# Design review: a minibinder for a Nocardioides flavodoxin domain

A proline sits in an exposed loop of the target, next to a leucine and a few residues along from a methionine, forming a nonpolar patch on a site otherwise rich in arginine and histidine. The target is a flavodoxin domain-containing protein from Nocardioides sp. YR527, possibly one domain of it, and the binder has 72 residues. Every structure and every verdict on binding here is computed, not measured.

Target sequence: MRAAVVYESMFGNTATIATSVANGLRSAGVHVRVIPVTAAGDDVLRTHDLVVIGAPTHALGLSRPSTRADAVLRGAPAEVEARGVREWLEDLQDAHSVRIAVFDTRARAMRHLPGSAARHVAHLLRRRGYDVAPSTSFYVGGTEGPLGRHEEARAGDWATDLGHQMMRQVVV

Starting binder: SGSGFLTPDEMIEILQELVEKYKGNPRRKKVAELILKGFQLEKNDEDFDPDLFKNKDEFIRIFEDIVEEAKQ

Here is the predicted structure of the unmutated complex.
């Protein structure tokens, strides 16, 4: 069982959750690569059994060049501006037997607003015919953090459960 | 709307009214502007998956909660 955790992060919160997810999957016996979206190839869905996609929610959705530019003005690394999960999804090669899970980070104060990065990604991939697990959000105190007190542990537990589900799909 | 929920365009109208209403209240104006930008960016995106509000009063309650929590 091989998984990739592909993530976009502006201020480190989504990267931290991605690490907790990877560790949770590893504790379930899954072999895991953690890949920043800026280094993710177009073949990731063809080369893994499980792909977990993580992104920060910008306003009500998946980041856009304009919202990433705003993040860079606030101190995010310049390298994140040009390419996020939105652009990576446009470049993907089709696959047939991959399971996808999606998470986002969201401002806790905005938790009752419609739309999120994870919901966007899940909707797009379901329309393309992929098997997408229910999405999950992890909450931050503001646009830059900190992560909510228990969110890393919750991410680890979510990922361990996902890993156990994947390992149960193996038929002897 | 026909669905019984506010449409993205109706949300934009409400938020534009809030931005004008709160032009003298920077905290409230900033929250309204952030949410307005979200709807303007996403309204025509076919992968925008909104759980929209039944009416203006429902949204206003949530808007006030956002403002109060952002104060902390």
């Amino acid at each position: 069982m091989r998984a990739a955790v592909v993530y976009e992060s502006m201020f480190g919160n989504t990267a931290t959750i991605a690490t907790s997810v990877a560790n949770g999957l590893r504790s379930a016996g899954v072999h895991v690569r953690v890949i920043p979206v800026t280094a993710a190839g177009d073949d990731v869905l063809r080369t893994h059994d499980l792909v977990v996609i993580g992104a920060p929610t910008h306003a009500l959705g998946l980041s856009r060049p304009s919202t990433r530019a705003d993040a860079v003005l606030r101190g995010a690394p310049a390298e994140v501006e040009a390419r996020g999960v939105r652009e990576w999804l446009e470049d993907l090669q089709d696959a047939h037997s991959v399971r996808i899970a999606v998470f986002d980070t969201r401002a806790r104060a905005m938790r009752h607003l419609p739309g999120s990065a994870a919901r966007h990604v899940a909707h797009l991939l379901r329309r393309r015919g992929y098997d997408v697990a229910p999405s999950t959000s992890f909450y931050v105190g503001g646009t830059e953090g900190p992560l909510g007190r228990h969110e890393e542990a919750r991410a680890g537990d979510w990922a361990t459960d996902l890993g156990h589900q994947m390992m149960r799909q193996v038929v002897v | 709307s026909g669905s019984g929920f506010l449409t993205p365009d109706e949300m934009i109208e409400i938020l534009q009214e809030l931005v004008e209403k709160y032009k003298g209240n920077p905290r409230r104006k900033k929250v309204a502007e952030l949410i307005l930008k979200g709807f303007q960016l996403e309204k025509n995106d076919e992968d925008f998956d909104p759980d929209l509000f039944k009416n203006k009063d429902e949204f206003i309650r949530i808007f006030e909660d956002i403002v109060e929590e952002a104060k902390q």

In the starting model, the binder's helices 2 and 3 and the loop between them cover the target's L60, M110, L113 and P114. Acidic binder residues pair with target arginines, including R64, R86, R108, R111 and R127. Each step makes one change to the incumbent, the best design so far, and is judged against it.

## The binder loop and helix 2

Step 1, F48I in the binder loop, gives a far poorer predicted binder. The phenylalanine rests against target L60, whereas the isoleucine touches P114 instead. Nearby, binder D45 gives up its salt bridges to target R64 and R86, and new hydrogen bonds to target H120 and H123 do not compensate. A shorter, branched side chain probably cannot fill the space of the flat ring, so the loop settles differently.

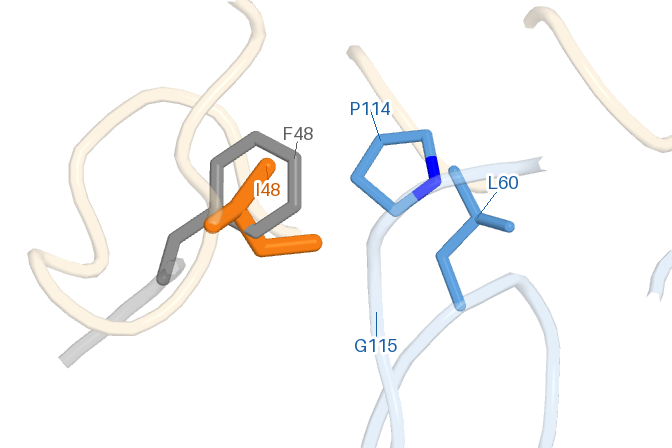
F48I near target L60, P114 and G115, with the old binder laid onto the new pose; the old side chain is gray, the new one orange and target residues blue. The close-ups each come from a single predicted structure, whose polar contacts are dashed; some don't hold up in repeat predictions, and the text doesn't count them.

Step 2 makes I35T in helix 2, and the design underperforms in silico. The isoleucine lies against target L113, while the threonine meets P114. Binder I66 also loses its hold on target M110 and L113, despite gains elsewhere by binder V31 and D51. A small polar side chain appears to loosen this hydrophobic cluster.

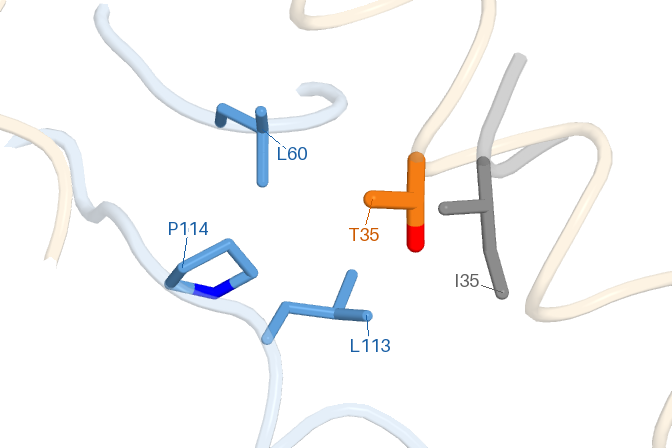
I35T with target L60, L113 and P114.

In step 3, the loop change D47I is predicted to diminish binding. The aspartate touches target H120 and L124, hydrogen-bonds to H123 and forms a salt bridge with R127. Isoleucine leans on the histidines but cannot make polar bonds with its side chain, a likely cause of the decline. Binder D45 also loses its salt bridge to target R86.

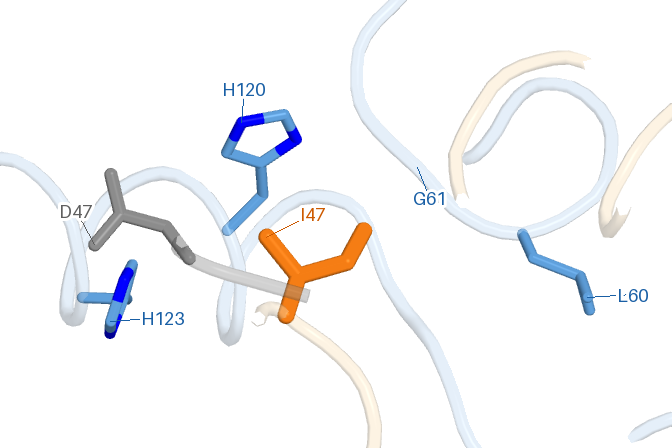
D47I with target L60, G61, H120 and H123, the old binder laid onto the new pose.

## The helical faces

Step 4, F39Y in helix 2, comes out level in the prediction. Either ring contacts target L60 and P114, so the added hydroxyl seems to be accommodated without contributing anything. The incumbent keeps F39.

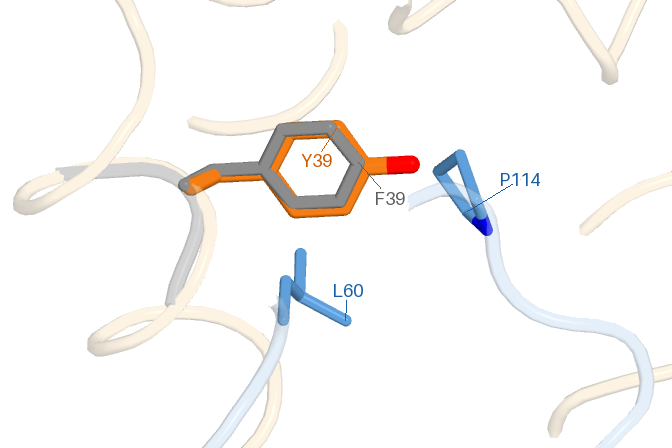
F39Y with target L60 and P114.

Step 5 introduces E69N in helix 3, and predicted binding is essentially unchanged. The glutamate lies along target R108 and A109 and forms salt bridges with R108 and R111, while the asparagine only grazes A109. Those charge pairs evidently add little, perhaps because water competes well for exposed charges. E69 stays.

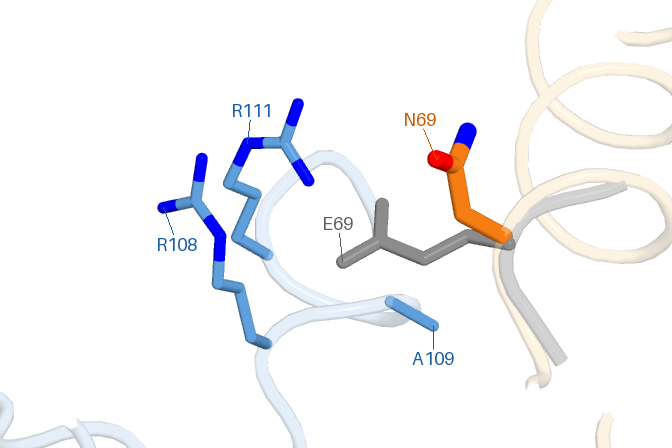
E69N with target R108, A109 and R111.

With L41F in helix 2, step 6 comes out behind in the prediction. Both residues lie against target R64 and hydrogen-bond to it through their backbone, and the phenylalanine also reaches T67. The contacts do not explain the loss, but touching more of the target is clearly no guarantee of a better result.

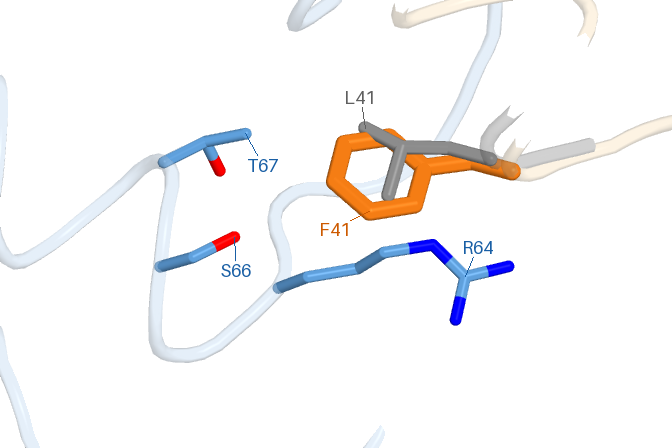
L41F with target R64, S66 and T67.

## Around the target's histidines and R64

Step 7, D47M, is expected to be a weaker binder. Methionine touches only target H123, abandoning the aspartate's polar bonds and its contact with H120 and L124. Binder D51 loses its salt bridge to target R119 too. Since a flexible hydrophobe fares like the branched one, missing polarity is a more plausible explanation than shape alone.

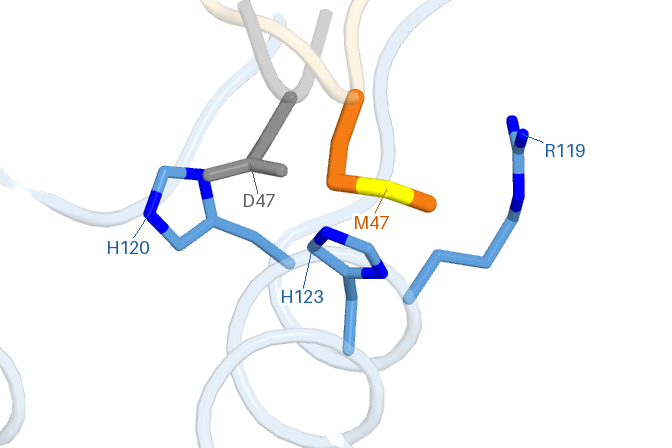
D47M with target R119, H120 and H123, the old binder laid onto the new pose.

Step 8, D47N, performs on a par with the incumbent in silico. Asparagine preserves the contact with target H120 and L124, and hydrogen-bonds to R127 and the backbone of L124. Taken together, the variants at position 47 suggest that it needs a compact hydrogen-bonding group, with the negative charge optional. D47 remains in place.

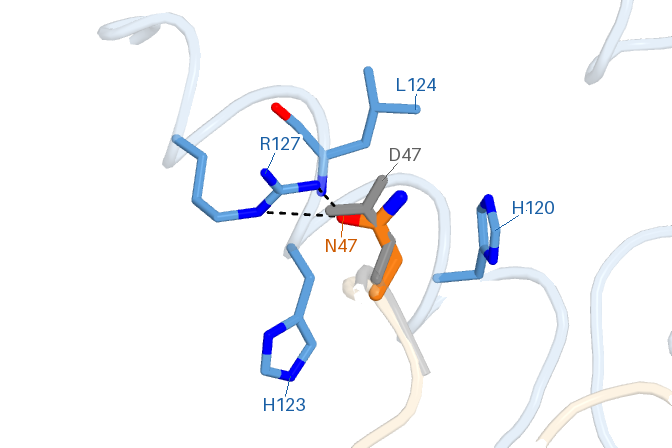
D47N with target H120, H123, L124 and R127.

Step 9, E42N in helix 2, outperforms the incumbent in silico. The glutamate touches target L60 and forms a salt bridge with R64, whereas the shorter asparagine hydrogen-bonds to the backbone of target A59 and L60. An amide can both donate and accept hydrogen bonds, and a backbone may be a steadier partner than a mobile arginine.

The binder loop adjusts as well: D45 and D47 gain contacts with target H120, E46 replaces D47 as the hydrogen-bond partner of H123, and the salt bridge from D45 to R86 drops out. The gain may therefore be partly indirect. The new incumbent carries N42.

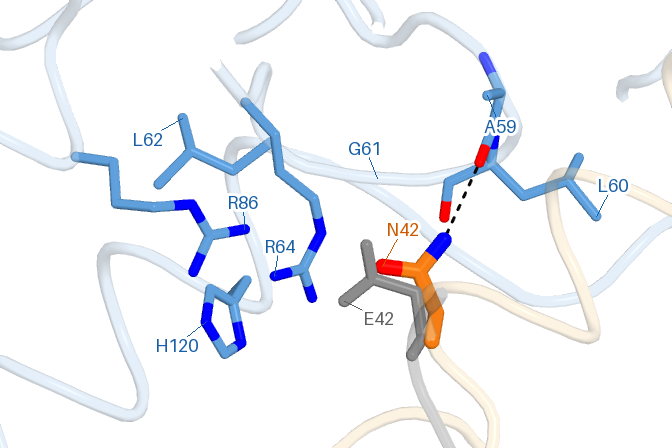
E42N with target A59, L60, G61, L62, R64, R86 and H120.

Step 10 makes F48H, which underperforms by a wide margin in silico. In this incumbent the phenylalanine spans target L60, P114 and G115, but histidine only brushes L60, G115 and H120. The neighbouring acidic residues trade histidine contacts for arginine salt bridges. As isoleucine is also costly here, neither hydrophobicity nor a ring seems sufficient alone: the position appears to need a large nonpolar ring.

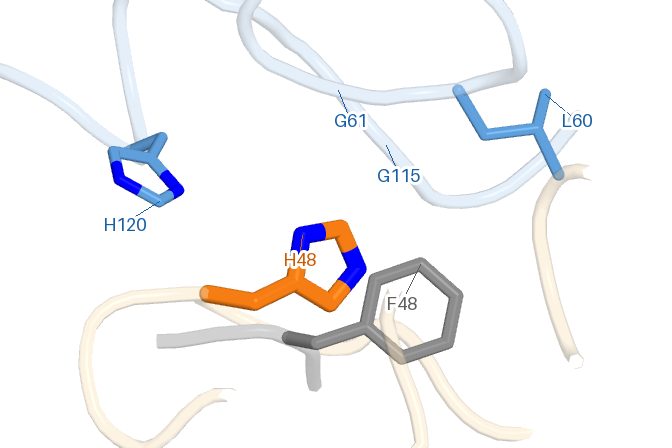
F48H with target L60, G61, G115 and H120, the old binder laid onto the new pose.

In step 11, the loop change D45T makes no appreciable difference to predicted binding. Threonine keeps the aspartate's contact with target H120 and drops the salt bridge to R64. This looks like another dispensable charge pair. The incumbent retains D45.

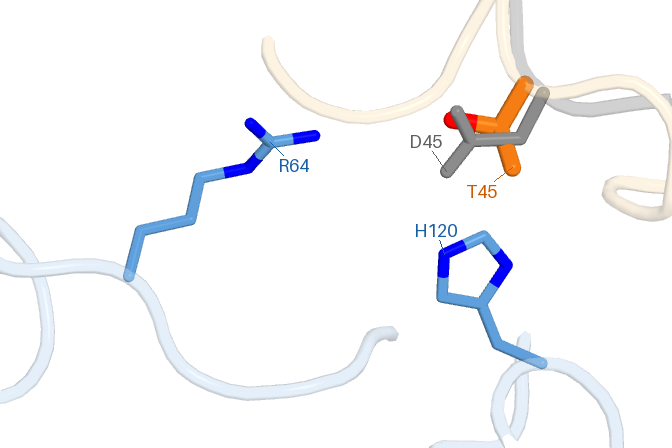
D45T with target R64 and H120.

## The M110 to P114 patch and the binder's outer surface

Step 12, R61A in the binder's helix 3, is neither a better nor a poorer predicted binder. Neither side chain engages the target consistently, which fits the neutral result. Binder R61 is kept.

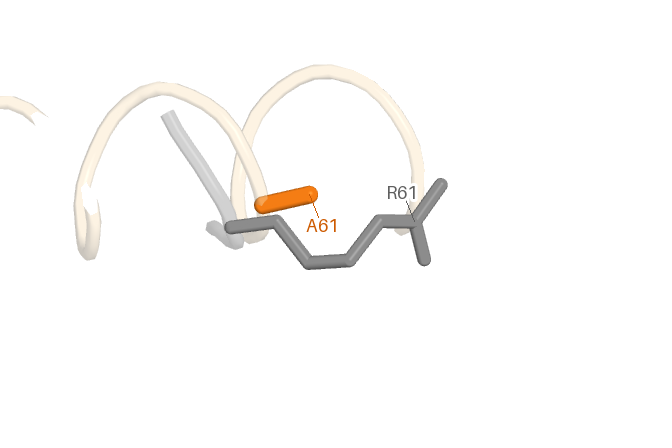
R61A, with no target residue close enough to show.

Step 13, F53I in the binder loop, is predicted to boost binding. The phenylalanine sits against target L113, and the isoleucine moves to P114. Around it, binder D45 regains its salt bridge to target R86 and D47 its hydrogen bond to H123, while L41 loses its side-chain contact with R64. The smaller hydrophobe may let the loop sit more snugly against the proline, though the contacts do not single out a cause. I53 joins N42 in the incumbent.

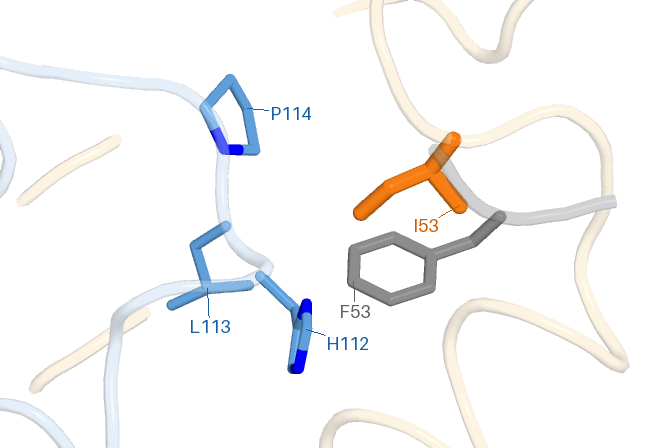
F53I with target H112, L113 and P114.

Step 14, K30E in helix 2, leaves the prediction about where it was. Neither residue makes a lasting contact with the target, so extra negative charge at this position seems to gain nothing from the arginine-rich site. K30 stays.

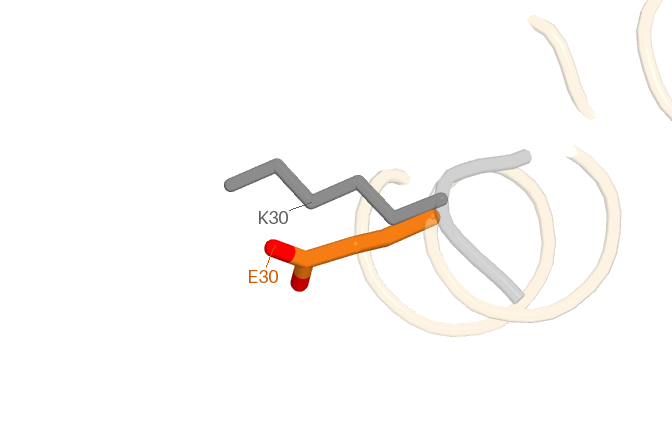
K30E, with no target residue near enough to appear.

After I66V in helix 3, step 15 is expected to be a much weaker binder. Isoleucine bridges target M110 and L113, but valine, one carbon smaller, reaches only M110. The trimmed side chain probably leaves a gap in the hydrophobic cluster, so even this conservative change is costly.

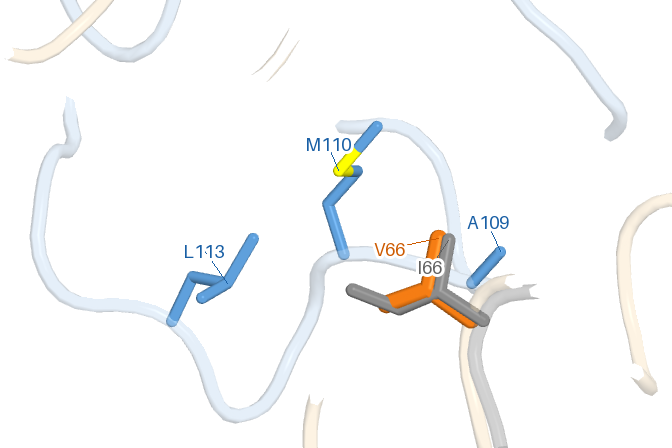
I66V with target A109, M110 and L113.

## What the target wants

The best design overall carries E42N and F53I. It is a far better predicted binder than the starting design, and its interface is modelled with confidence.

Final binder: SGSGFLTPDEMIEILQELVEKYKGNPRRKKVAELILKGFQLNKNDEDFDPDLIKNKDEFIRIFEDIVEEAKQ

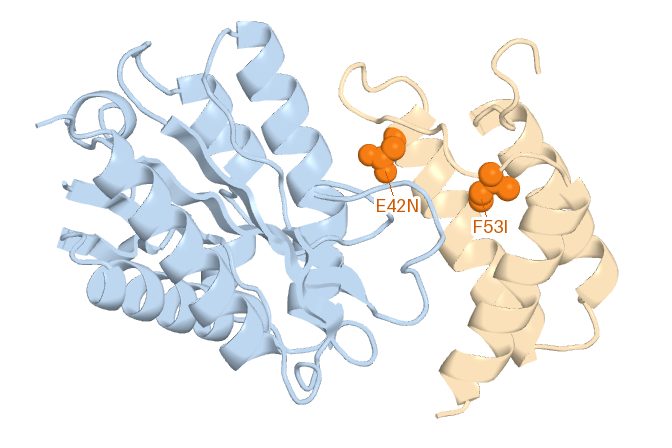
The final complex, with the target pale blue, the binder pale orange and the side chains that differ from the start as orange spheres.

The predictions favor a closely fitted hydrophobic surface over target L60, M110, L113 and P114. On the binder, that means phenylalanine at 48 beside target P114 and G115, isoleucines at 35 and 66 against M110 and L113, and isoleucine at 53 against P114. Position 39 accepts phenylalanine or tyrosine. Binder L34, L52, F59 and I62 also line this surface but are untested.

Among the polar positions, the predictions favor asparagine at 42, reaching the backbone of target A59, and aspartate or asparagine at 47, among target H120, H123, L124 and R127. The salt bridges from binder positions 45 and 69 appear individually expendable, and positions 30 and 61 tolerate the changes tried.

The changes the predictions warn against most are replacing the phenylalanine at 48 and shortening the isoleucine at 66. They also disfavor a small polar residue at 35, a hydrophobe at 47 and phenylalanine in place of leucine at 41.